Q: The target is the GGDEF domain of DgcQ, a probable diguanylate cyclase from Escherichia coli, and the binder is an antibody Fv.

Target: HPFSVIQVDLDHFKAINDRFGHQAGDRVLSHAAGLISSSLRAQDVAGRVGGEEFCVILPGASLTEAAEVAERIRLKLNEKEMLIAKSTTIRISASLGVSSSEETGDYDFEQLQSLADRRLYLAKQAGRNRVFASDN

Starting design: VH: QVQLVQSGAEVKKPGASVKVSCKAFGYDFEDYLMHWVRQAPGQGLEWVGWIYPGLGWTNYAQKFQGRVTMTRDTSISTAYMELSRLRSDDTAVYYCARDQSKTRALDIWGQGTMVTVSS VL: DIQMTQSPSSVSASVGDRVTIACRASESVSKYLNWYQQRPGKAPQLLIYAASSLQSGVPSRFSGSGSGTDFTLTINSLQPEDFATYYCQQNYDLISTFGGGTKLEIK

Here is the predicted structure of the unmutated complex.
Amino acid sequence: HPFSVIQVDLDHFKAINDRFGHQAGDRVLSHAAGLISSSLRAQDVAGRVGGEEFCVILPGASLTEAAEVAERIRLKLNEKEMLIAKSTTIRISASLGVSSSEETGDYDFEQLQSLADRRLYLAKQAGRNRVFASDN
Amino acid sequence: QVQLVQSGAEVKKPGASVKVSCKAFGYDFEDYLMHWVRQAPGQGLEWVGWIYPGLGWTNYAQKFQGRVTMTRDTSISTAYMELSRLRSDDTAVYYCARDQSKTRALDIWGQGTMVTVSS
Amino acid sequence: DIQMTQSPSSVSASVGDRVTIACRASESVSKYLNWYQQRPGKAPQLLIYAASSLQSGVPSRFSGSGSGTDFTLTINSLQPEDFATYYCQQNYDLISTFGGGTKLEIK
Repeated sequence: HPFSVIQVDLDHFKAINDRFGHQAGDRVLSHAAGLISSSLRAQDVAGRVGGEEFCVILPGASLTEAAEVAERIRLKLNEKEMLIAKSTTIRISASLGVSSSEETGDYDFEQLQSLADRRLYLAKQAGRNRVFASDN
Repeated sequence: QVQLVQSGAEVKKPGASVKVSCKAFGYDFEDYLMHWVRQAPGQGLEWVGWIYPGLGWTNYAQKFQGRVTMTRDTSISTAYMELSRLRSDDTAVYYCARDQSKTRALDIWGQGTMVTVSS
Repeated sequence: DIQMTQSPSSVSASVGDRVTIACRASESVSKYLNWYQQRPGKAPQLLIYAASSLQSGVPSRFSGSGSGTDFTLTINSLQPEDFATYYCQQNYDLISTFGGGTKLEIK
């Protein structure tokens, strides 16, 4: 059975904290966590692994299936408004990298997370607000 | 080397729309709010709103809600302000200005774009 | 919206004079009060940020003070190039507002 990993990083999160303060940043993190969770199945696991980084584990998902989940997460984050202040709503975005045990033949989570991280970096370099599930 | 360069002067009739551009040079365009501020002839500065180019967030002064739209094209580091249903009292110089996030001050200003609305 | 009241609306002074301009906010803006100078026909230029911090390249004869609701800009030993209009601006949160301006004229 394939085992897939998605690494998620919220776009421009440091800038949000710097300009609007940490309380606004915390609201963004809570909003993002909720939308990520709502995109997952009961067997899937999501956790925060850094200040603005999340990791999603998809047992039984192929690379293609995991890329579809990642794109669903990306769209929800970019489409769902959140209140940042009294009557002000915003939309956020995230960059995502995806890896799967089926491409490495290895079920080592650390290796899969590292590969997803590399693709996340490429997604950021390509302009953010996108999913990379390959090394291009 | 950091600068903001705006589009040229516009003459419009009442009821029309105008779109002013502001191109950023020498800094990471997506990382700072861009404000729009106008000044009618002989008058003071009036805040119109801002856009956050990285995420496309906007916030407008209540006076302009429903008539102003701020957009951007991050591929060319350019912000836009469009004002619709123009009236003669919209005649003003329109400035773009960068919000320096940590100080919350407008530290870099464009040269201004004169918009004249007359019959 | 936070209202900014700037006074005086104009002041007439001589080279070498000391000039003080006041700005009052209708509610606290903490230290997020900025001062700008605008010479005729030119875009505004930042002088003071965070109430009292001097922007790089601005002469030391300019100083700012205050916090909360009451702020002042002081120009010591006025120079010919200082004859301009000065604006305060609160930029505390999501909405920004400017004071009405103070025109500094040569006597």

How does the antibody sit?

A: All structures and outcomes here are computed predictions, with no experimental measurement behind them. Numbering is sequential along each chain, not by an antibody scheme.

The Fv lies against a target helix. Target R19 forms a salt bridge with VH D99 and hydrogen bonds with VL N91 and the VL D93 backbone. Target F20 rests against VH L33, W50 and W57 and VL L94, while VH E30 and L55 meet target H12 in a neighbouring loop.

Q: What does VL L94F do?

A: It is expected to help and becomes the baseline, the design on which further mutations are made. In CDR-L3, leucine touches target F20, A85 and T88. Phenylalanine keeps these and reaches target I84, probably filling the largely hydrophobic patch more fully. VH W57 also shifts its hydrogen bond from the backbone of target R91 to that of T89.

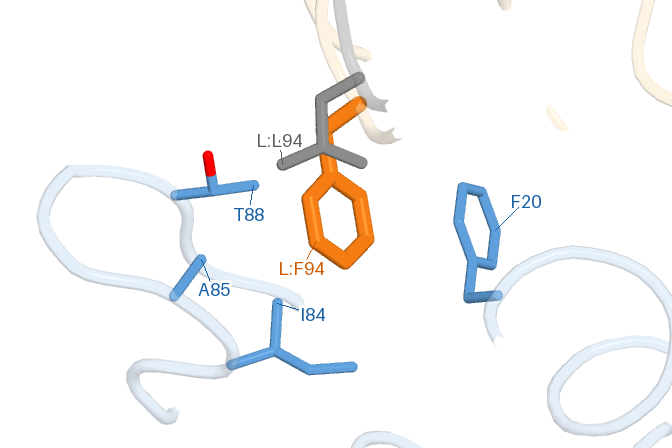
VL L94F, with the old side chain gray, the new one orange and target F20, I84, A85 and T88 blue. Only one of the repeated predictions is pictured each time, with dashes for its possible hydrogen bonds; only those that persist from model to model count as bonds in the text.

Q: And VH S101E?

A: This mutant is predicted to bind far worse. The CDR-H3 serine lies against target R19, but glutamate leaves no reliable binding arrangement. Its charge should suit arginine, so its length may be the trouble.

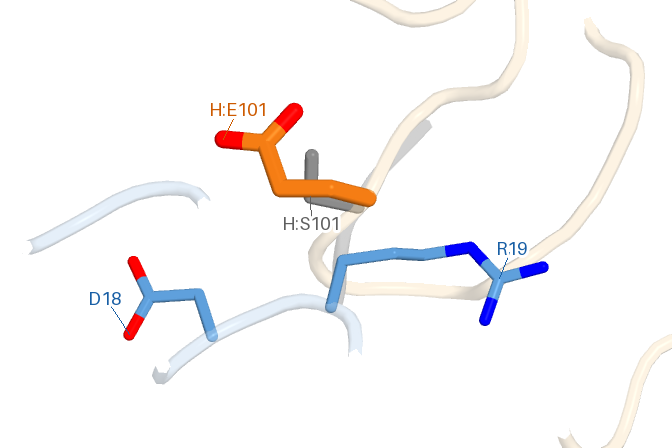
VH S101E beside target D18 and R19.

Q: What about VH G54Q+S101Y+R104Q?

A: The combination is expected to hurt badly. In the baseline, the VH G54 backbone hydrogen-bonds to target H12, VH S101 touches target R19, and VH R104 bonds to that arginine's backbone. The mutant cannot be placed with confidence, and no single mutation can be blamed.

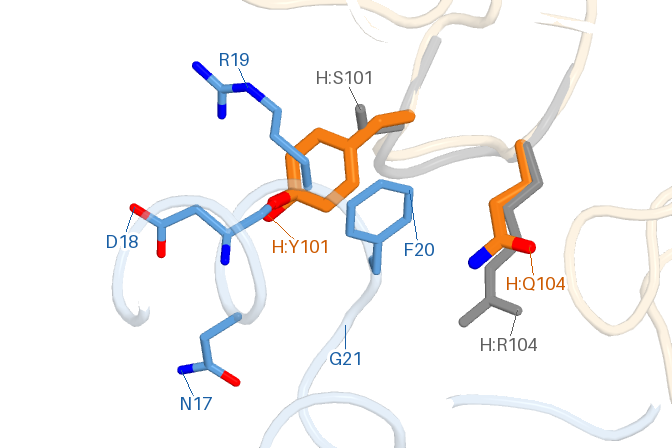
VH S101Y+R104Q near target D18, R19 and F20, with the old binder laid onto the new pose.

Q: How does VH W57F fare?

A: It is predicted to bind worse. This CDR-H2 tryptophan covers target F20, I84 and I90 and hydrogen-bonds to the target T89 backbone. Phenylalanine, smaller and lacking a ring NH, keeps only F20 and I90, which plausibly explains the loss.

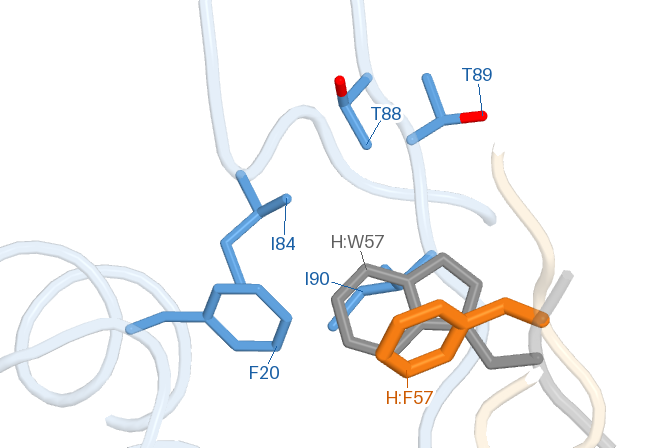
VH W57F among target F20, I84, T89 and I90.

Q: What happens with VH R104Y?

A: The change is predicted to be strongly deleterious. Despite their like charges, VH R104 in CDR-H3 lies against target R19 and bonds to its backbone. Tyrosine gives no dependable pose, perhaps because a rigid ring cannot copy arginine's flexible reach.

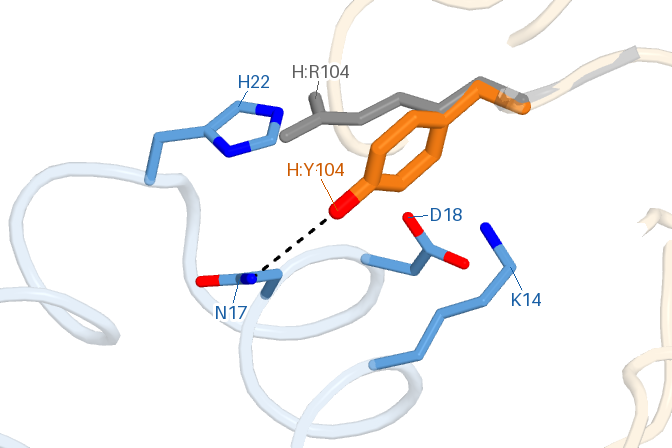
VH R104Y near target K14, N17, D18 and H22, with the old binder superimposed on the new pose.

Q: And VL N91F?

A: Much worse binding is predicted. The CDR-L3 asparagine hydrogen-bonds to target R19 through both side chain and backbone. The mutant's placement is uncertain, but a bulky nonpolar ring seems ill suited to that polar role.

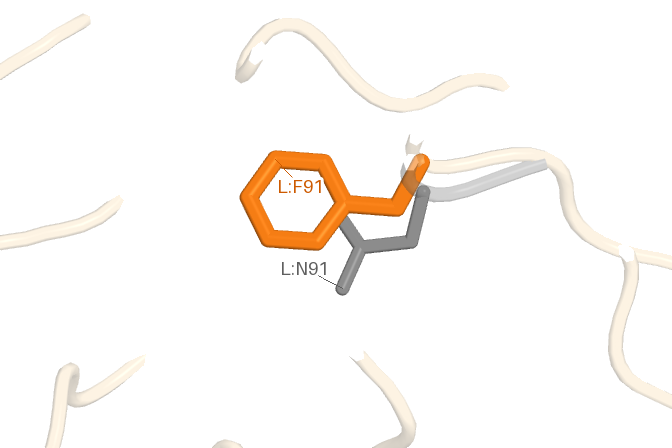
VL N91F, with the old binder laid onto the new pose and no target residue close enough to draw.

Q: What comes of VH Y52L + VH T103I + VL K31N?

A: Together they are expected to help greatly, and all three enter the baseline. VH Y52 in CDR-H2 rests on target H12 and A15, whereas leucine only grazes target A15 and I16. Nearby, VH D31 gains a hydrogen bond to target H12, VH L33 meets target F20, and VH L55 reaches target D11.

Removing the ring may let these neighbours settle closer. The other two positions have no consistent target contact before or after, but could act indirectly, so the credit stays with the set.

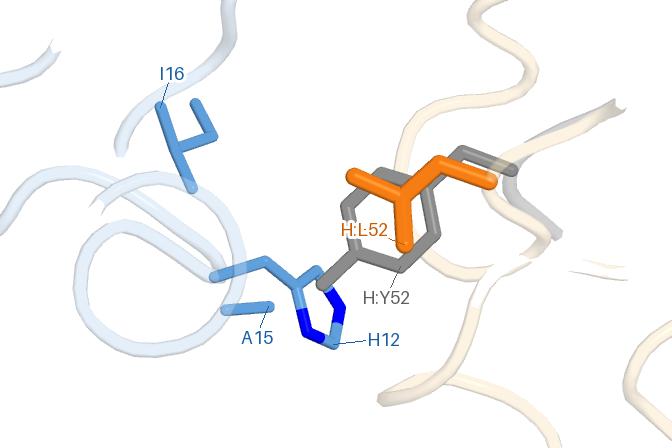
VH Y52L beside target H12, A15 and I16.

Q: How about VH W57F + VH R104G + VL N91D?

A: This mutant is predicted to bind far worse, with no trustworthy pose. It removes the VH side chains that bond to the backbone of target T89 and R19, and alters a VL partner of R19. Aspartate could in principle pair with that arginine, but its own effect is not isolated.

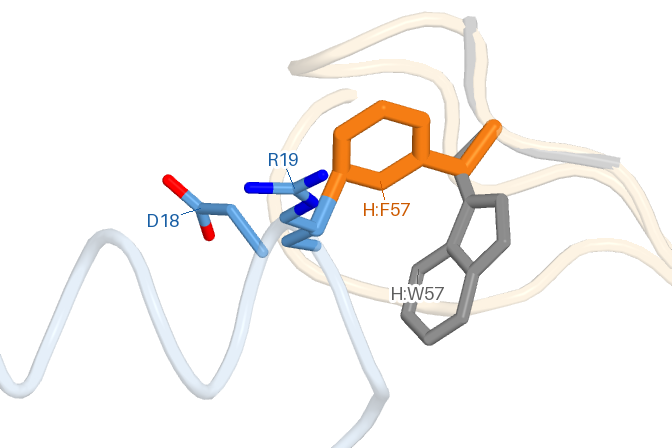
VH W57F with target D18 and R19, the old binder overlaid on the new pose.

Q: What does VH L55I change?

A: It is predicted to be slightly beneficial and is carried forward. Leucine in this CDR-H2 position touches target D11, H12 and I16. Isoleucine keeps D11 and H12, while VH L52 settles against target A15. Branching nearer the backbone may improve the local fit, though the contacts give no clear reason.

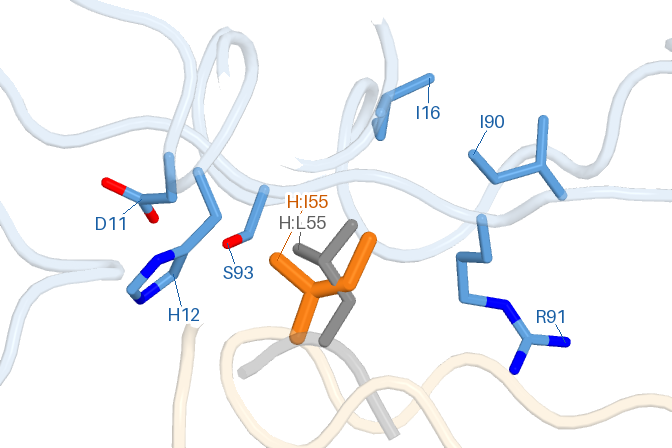
VH L55I near target D11, H12 and I16.

Q: And VH R104H?

A: It is expected to hurt. Histidine still touches and hydrogen-bonds to target R19, but the bond to that residue's backbone goes, as does the one between VH D31 and target H12. Easing the like-charge pairing apparently fails to compensate.

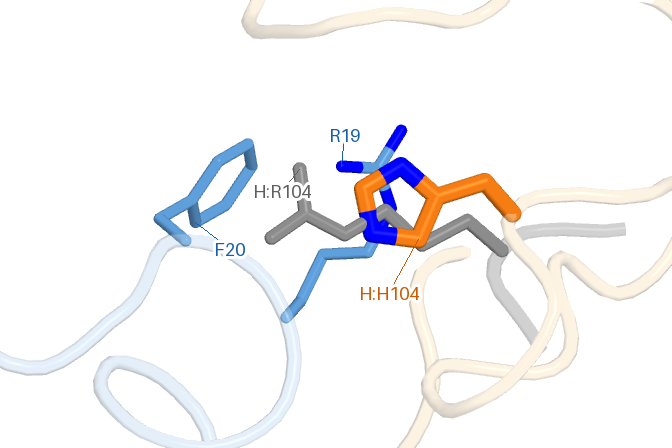
VH R104H beside target R19 and F20.

Q: What about the reversion VL F94L?

A: Binding is predicted to be far worse. Leucine retains target F20, A85 and T88 but loses I84, and VH W57 loses its bond to target T89. A new salt bridge from VH K102 to target D18 does not rescue it. This mirrors the forward mutation, suggesting that phenylalanine both fills the patch and helps position the tryptophan.

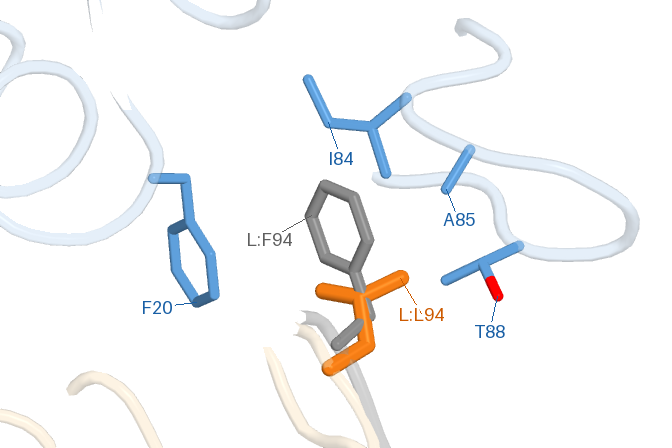
VL F94L against target F20, I84, A85 and T88.

Q: How does VH G54V+W57F+N59E do?

A: These CDR-H2 mutations are predicted to be highly deleterious together, and the pose becomes uncertain. In the baseline, VH G54 and N59 only brush target H12 and T88, respectively, while VH W57 makes broad contact. Losing tryptophan probably contributes, though the added bulk and charge may too.

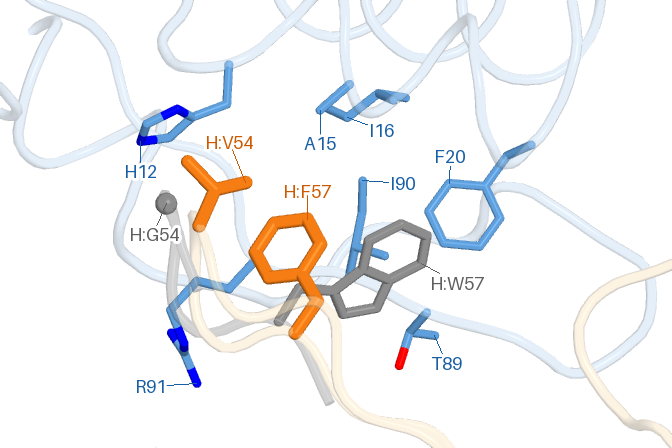
VH G54V+W57F near target H12, F20, T89 and I90.

Q: And VH I55L + VH D99E + VL D93G?

A: The set is expected to hurt greatly, although VH E99 keeps the salt bridge to target R19 and VL G93 keeps the backbone bond to it. VH L55 trades target D11 for I16 and I92. Elsewhere, VH E30 loses target H12 and VH L33 loses target R19, so the surrounding fit may suffer even as those bonds survive.

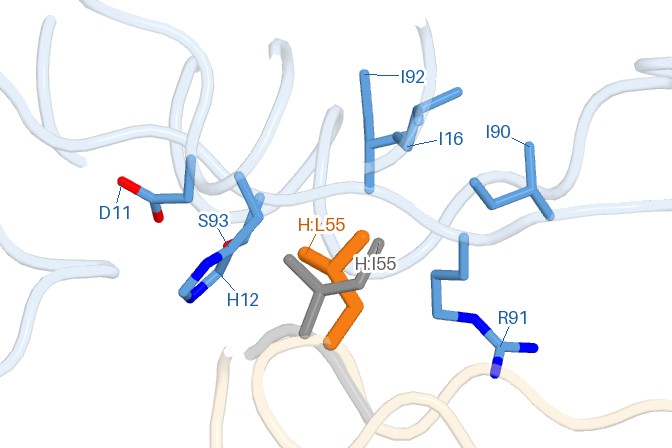
VH I55L among target D11, H12, I16 and I92.

Q: What about VH W57I + VH D99Y + VL D93Y?

A: It is predicted to bind much worse, and in a different pose. VH W57's hold around target F20 and the bonds from VH D99 and VL D93 to target R19 disappear. VH I57 instead meets target F3, I57 and F109, VL Y93 bonds to target R48, and VH Y99 has no lasting partner. These contacts seem a poor substitute for the original site.

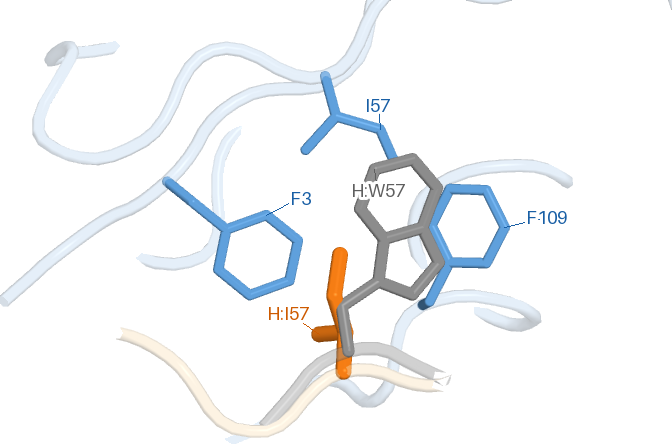
VH W57I with target F3, I57 and F109, the old binder laid onto the new pose.

Q: What does VH G54Q do alone?

A: It is predicted to be strongly deleterious. Glycine sits at the edge of contact with target H12, and glutamine yields no convincing pose. The loop may need glycine's backbone freedom or its small size.

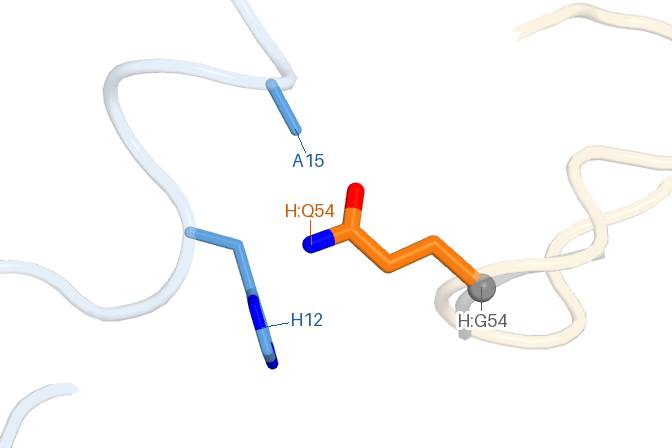
VH G54Q near target H12 and A15, with the old binder superimposed on the new pose.

Q: And VH W57I alone?

A: That is expected to hurt severely. Of tryptophan's contacts with target F20, I84, T89 and I90, isoleucine keeps only I90, and its side chain cannot hydrogen-bond. VH R104 also loses its bond to the target R19 backbone. Hydrophobicity by itself appears insufficient.

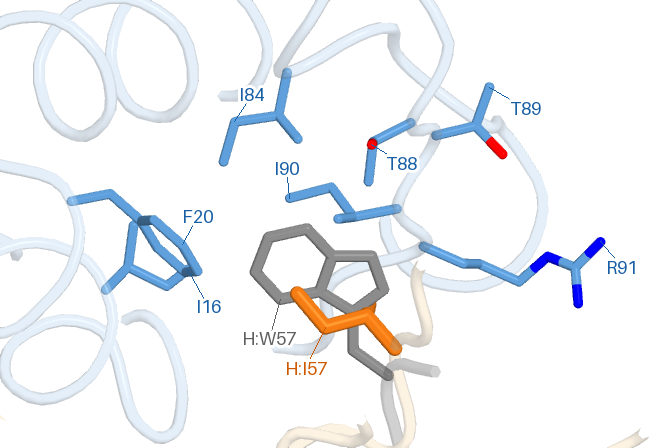
VH W57I among target F20, I84, T89 and I90.

Q: How does VH W57F fare on the present baseline?

A: Here it is predicted to bind far worse, a larger penalty than before, and no reliable pose emerges. Tryptophan now also rests against target T89 besides bonding to it, so this interface may depend more on the full indole ring.

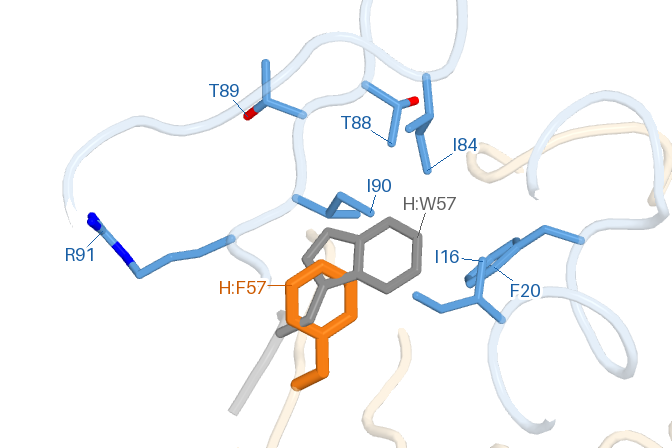
VH W57F beside target F20, I84, T89 and I90.

Q: What happens with VL D93I?

A: It is expected to hurt considerably. This CDR-L3 position bonds to target R19 through its backbone either way, so its direct contacts do not explain the result. The effect may be indirect, since VH D31 loses its bond to target H12 and VH R104 its bond to the target R19 backbone.

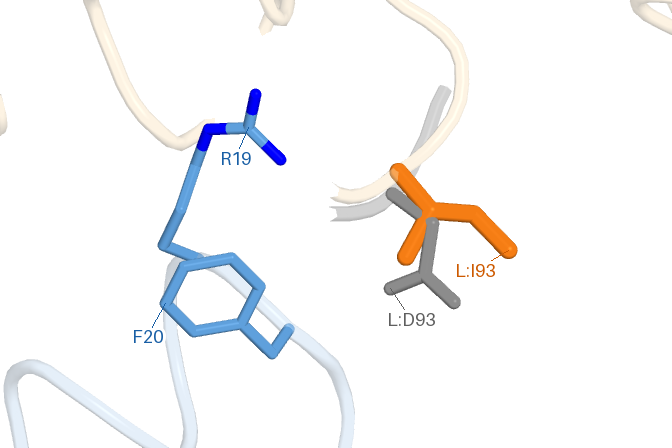
VL D93I next to target R19 and F20.

Q: And VH E30T+D31L+I55S?

A: The prediction is much worse binding, with the antibody in another pose. In the baseline, VH E30 and D31 in CDR-H1 hydrogen-bond to target H12, and VH I55 lies against it. Afterwards, VH T30 skims target F3, VH L31 meets target Q43 and P59, and VH S55 touches target F3 and Y107. Replacing the histidine's partners together probably removes an anchor.

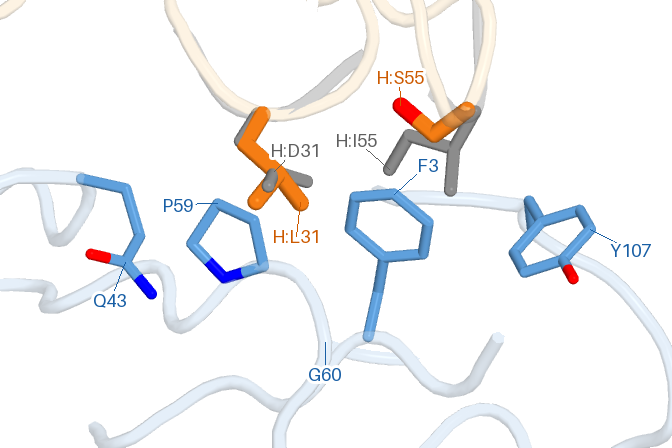
VH D31L+I55S near target F3, Q43, P59 and Y107, with the old binder overlaid on the new pose.

Q: Which design comes out best overall?

A: The one carrying VH Y52L+L55I+T103I and VL K31N+L94F. It is predicted to bind far better than the start, with a confidently modelled interface.

Final design: VH: QVQLVQSGAEVKKPGASVKVSCKAFGYDFEDYLMHWVRQAPGQGLEWVGWILPGIGWTNYAQKFQGRVTMTRDTSISTAYMELSRLRSDDTAVYYCARDQSKIRALDIWGQGTMVTVSS VL: DIQMTQSPSSVSASVGDRVTIACRASESVSNYLNWYQQRPGKAPQLLIYAASSLQSGVPSRFSGSGSGTDFTLTINSLQPEDFATYYCQQNYDFISTFGGGTKLEIK

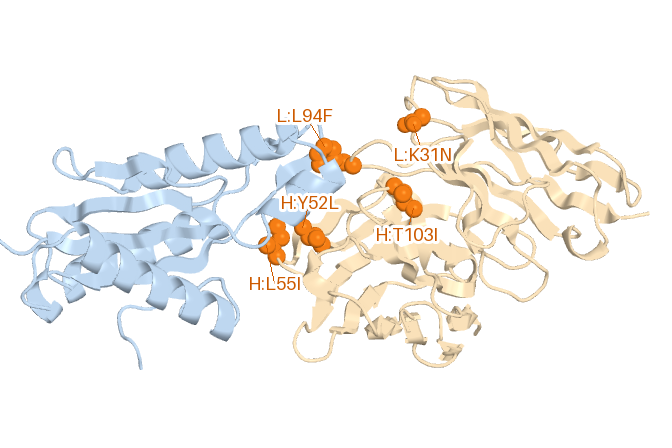
The final complex, with the target pale blue, the binder pale orange and side chains that differ from the start as orange spheres.

Q: What does this target want from a binder?

A: The predictions favor large aromatics on the patch around target F20 and I84: phenylalanine at VL 94 and tryptophan at VH 57, which also bonds to the target T89 backbone. Around target R19, they favor the polar group of VH D99, S101 and R104 with VL N91 and D93. Near target H12, the preferred design has acidic VH E30 and D31, glycine at VH 54 and, narrowly, isoleucine at VH 55. Leucine at VH 52 lies on target A15, though its support, like that for VH E30, D31 and D99, comes only from combined mutations.

They argue against shrinking either aromatic, putting rings at VH 104 or VL 91, enlarging VH 54 or 101, or making VL 93 hydrophobic. Even VH R104, with its like charge beside target R19, is predicted to be better left in place.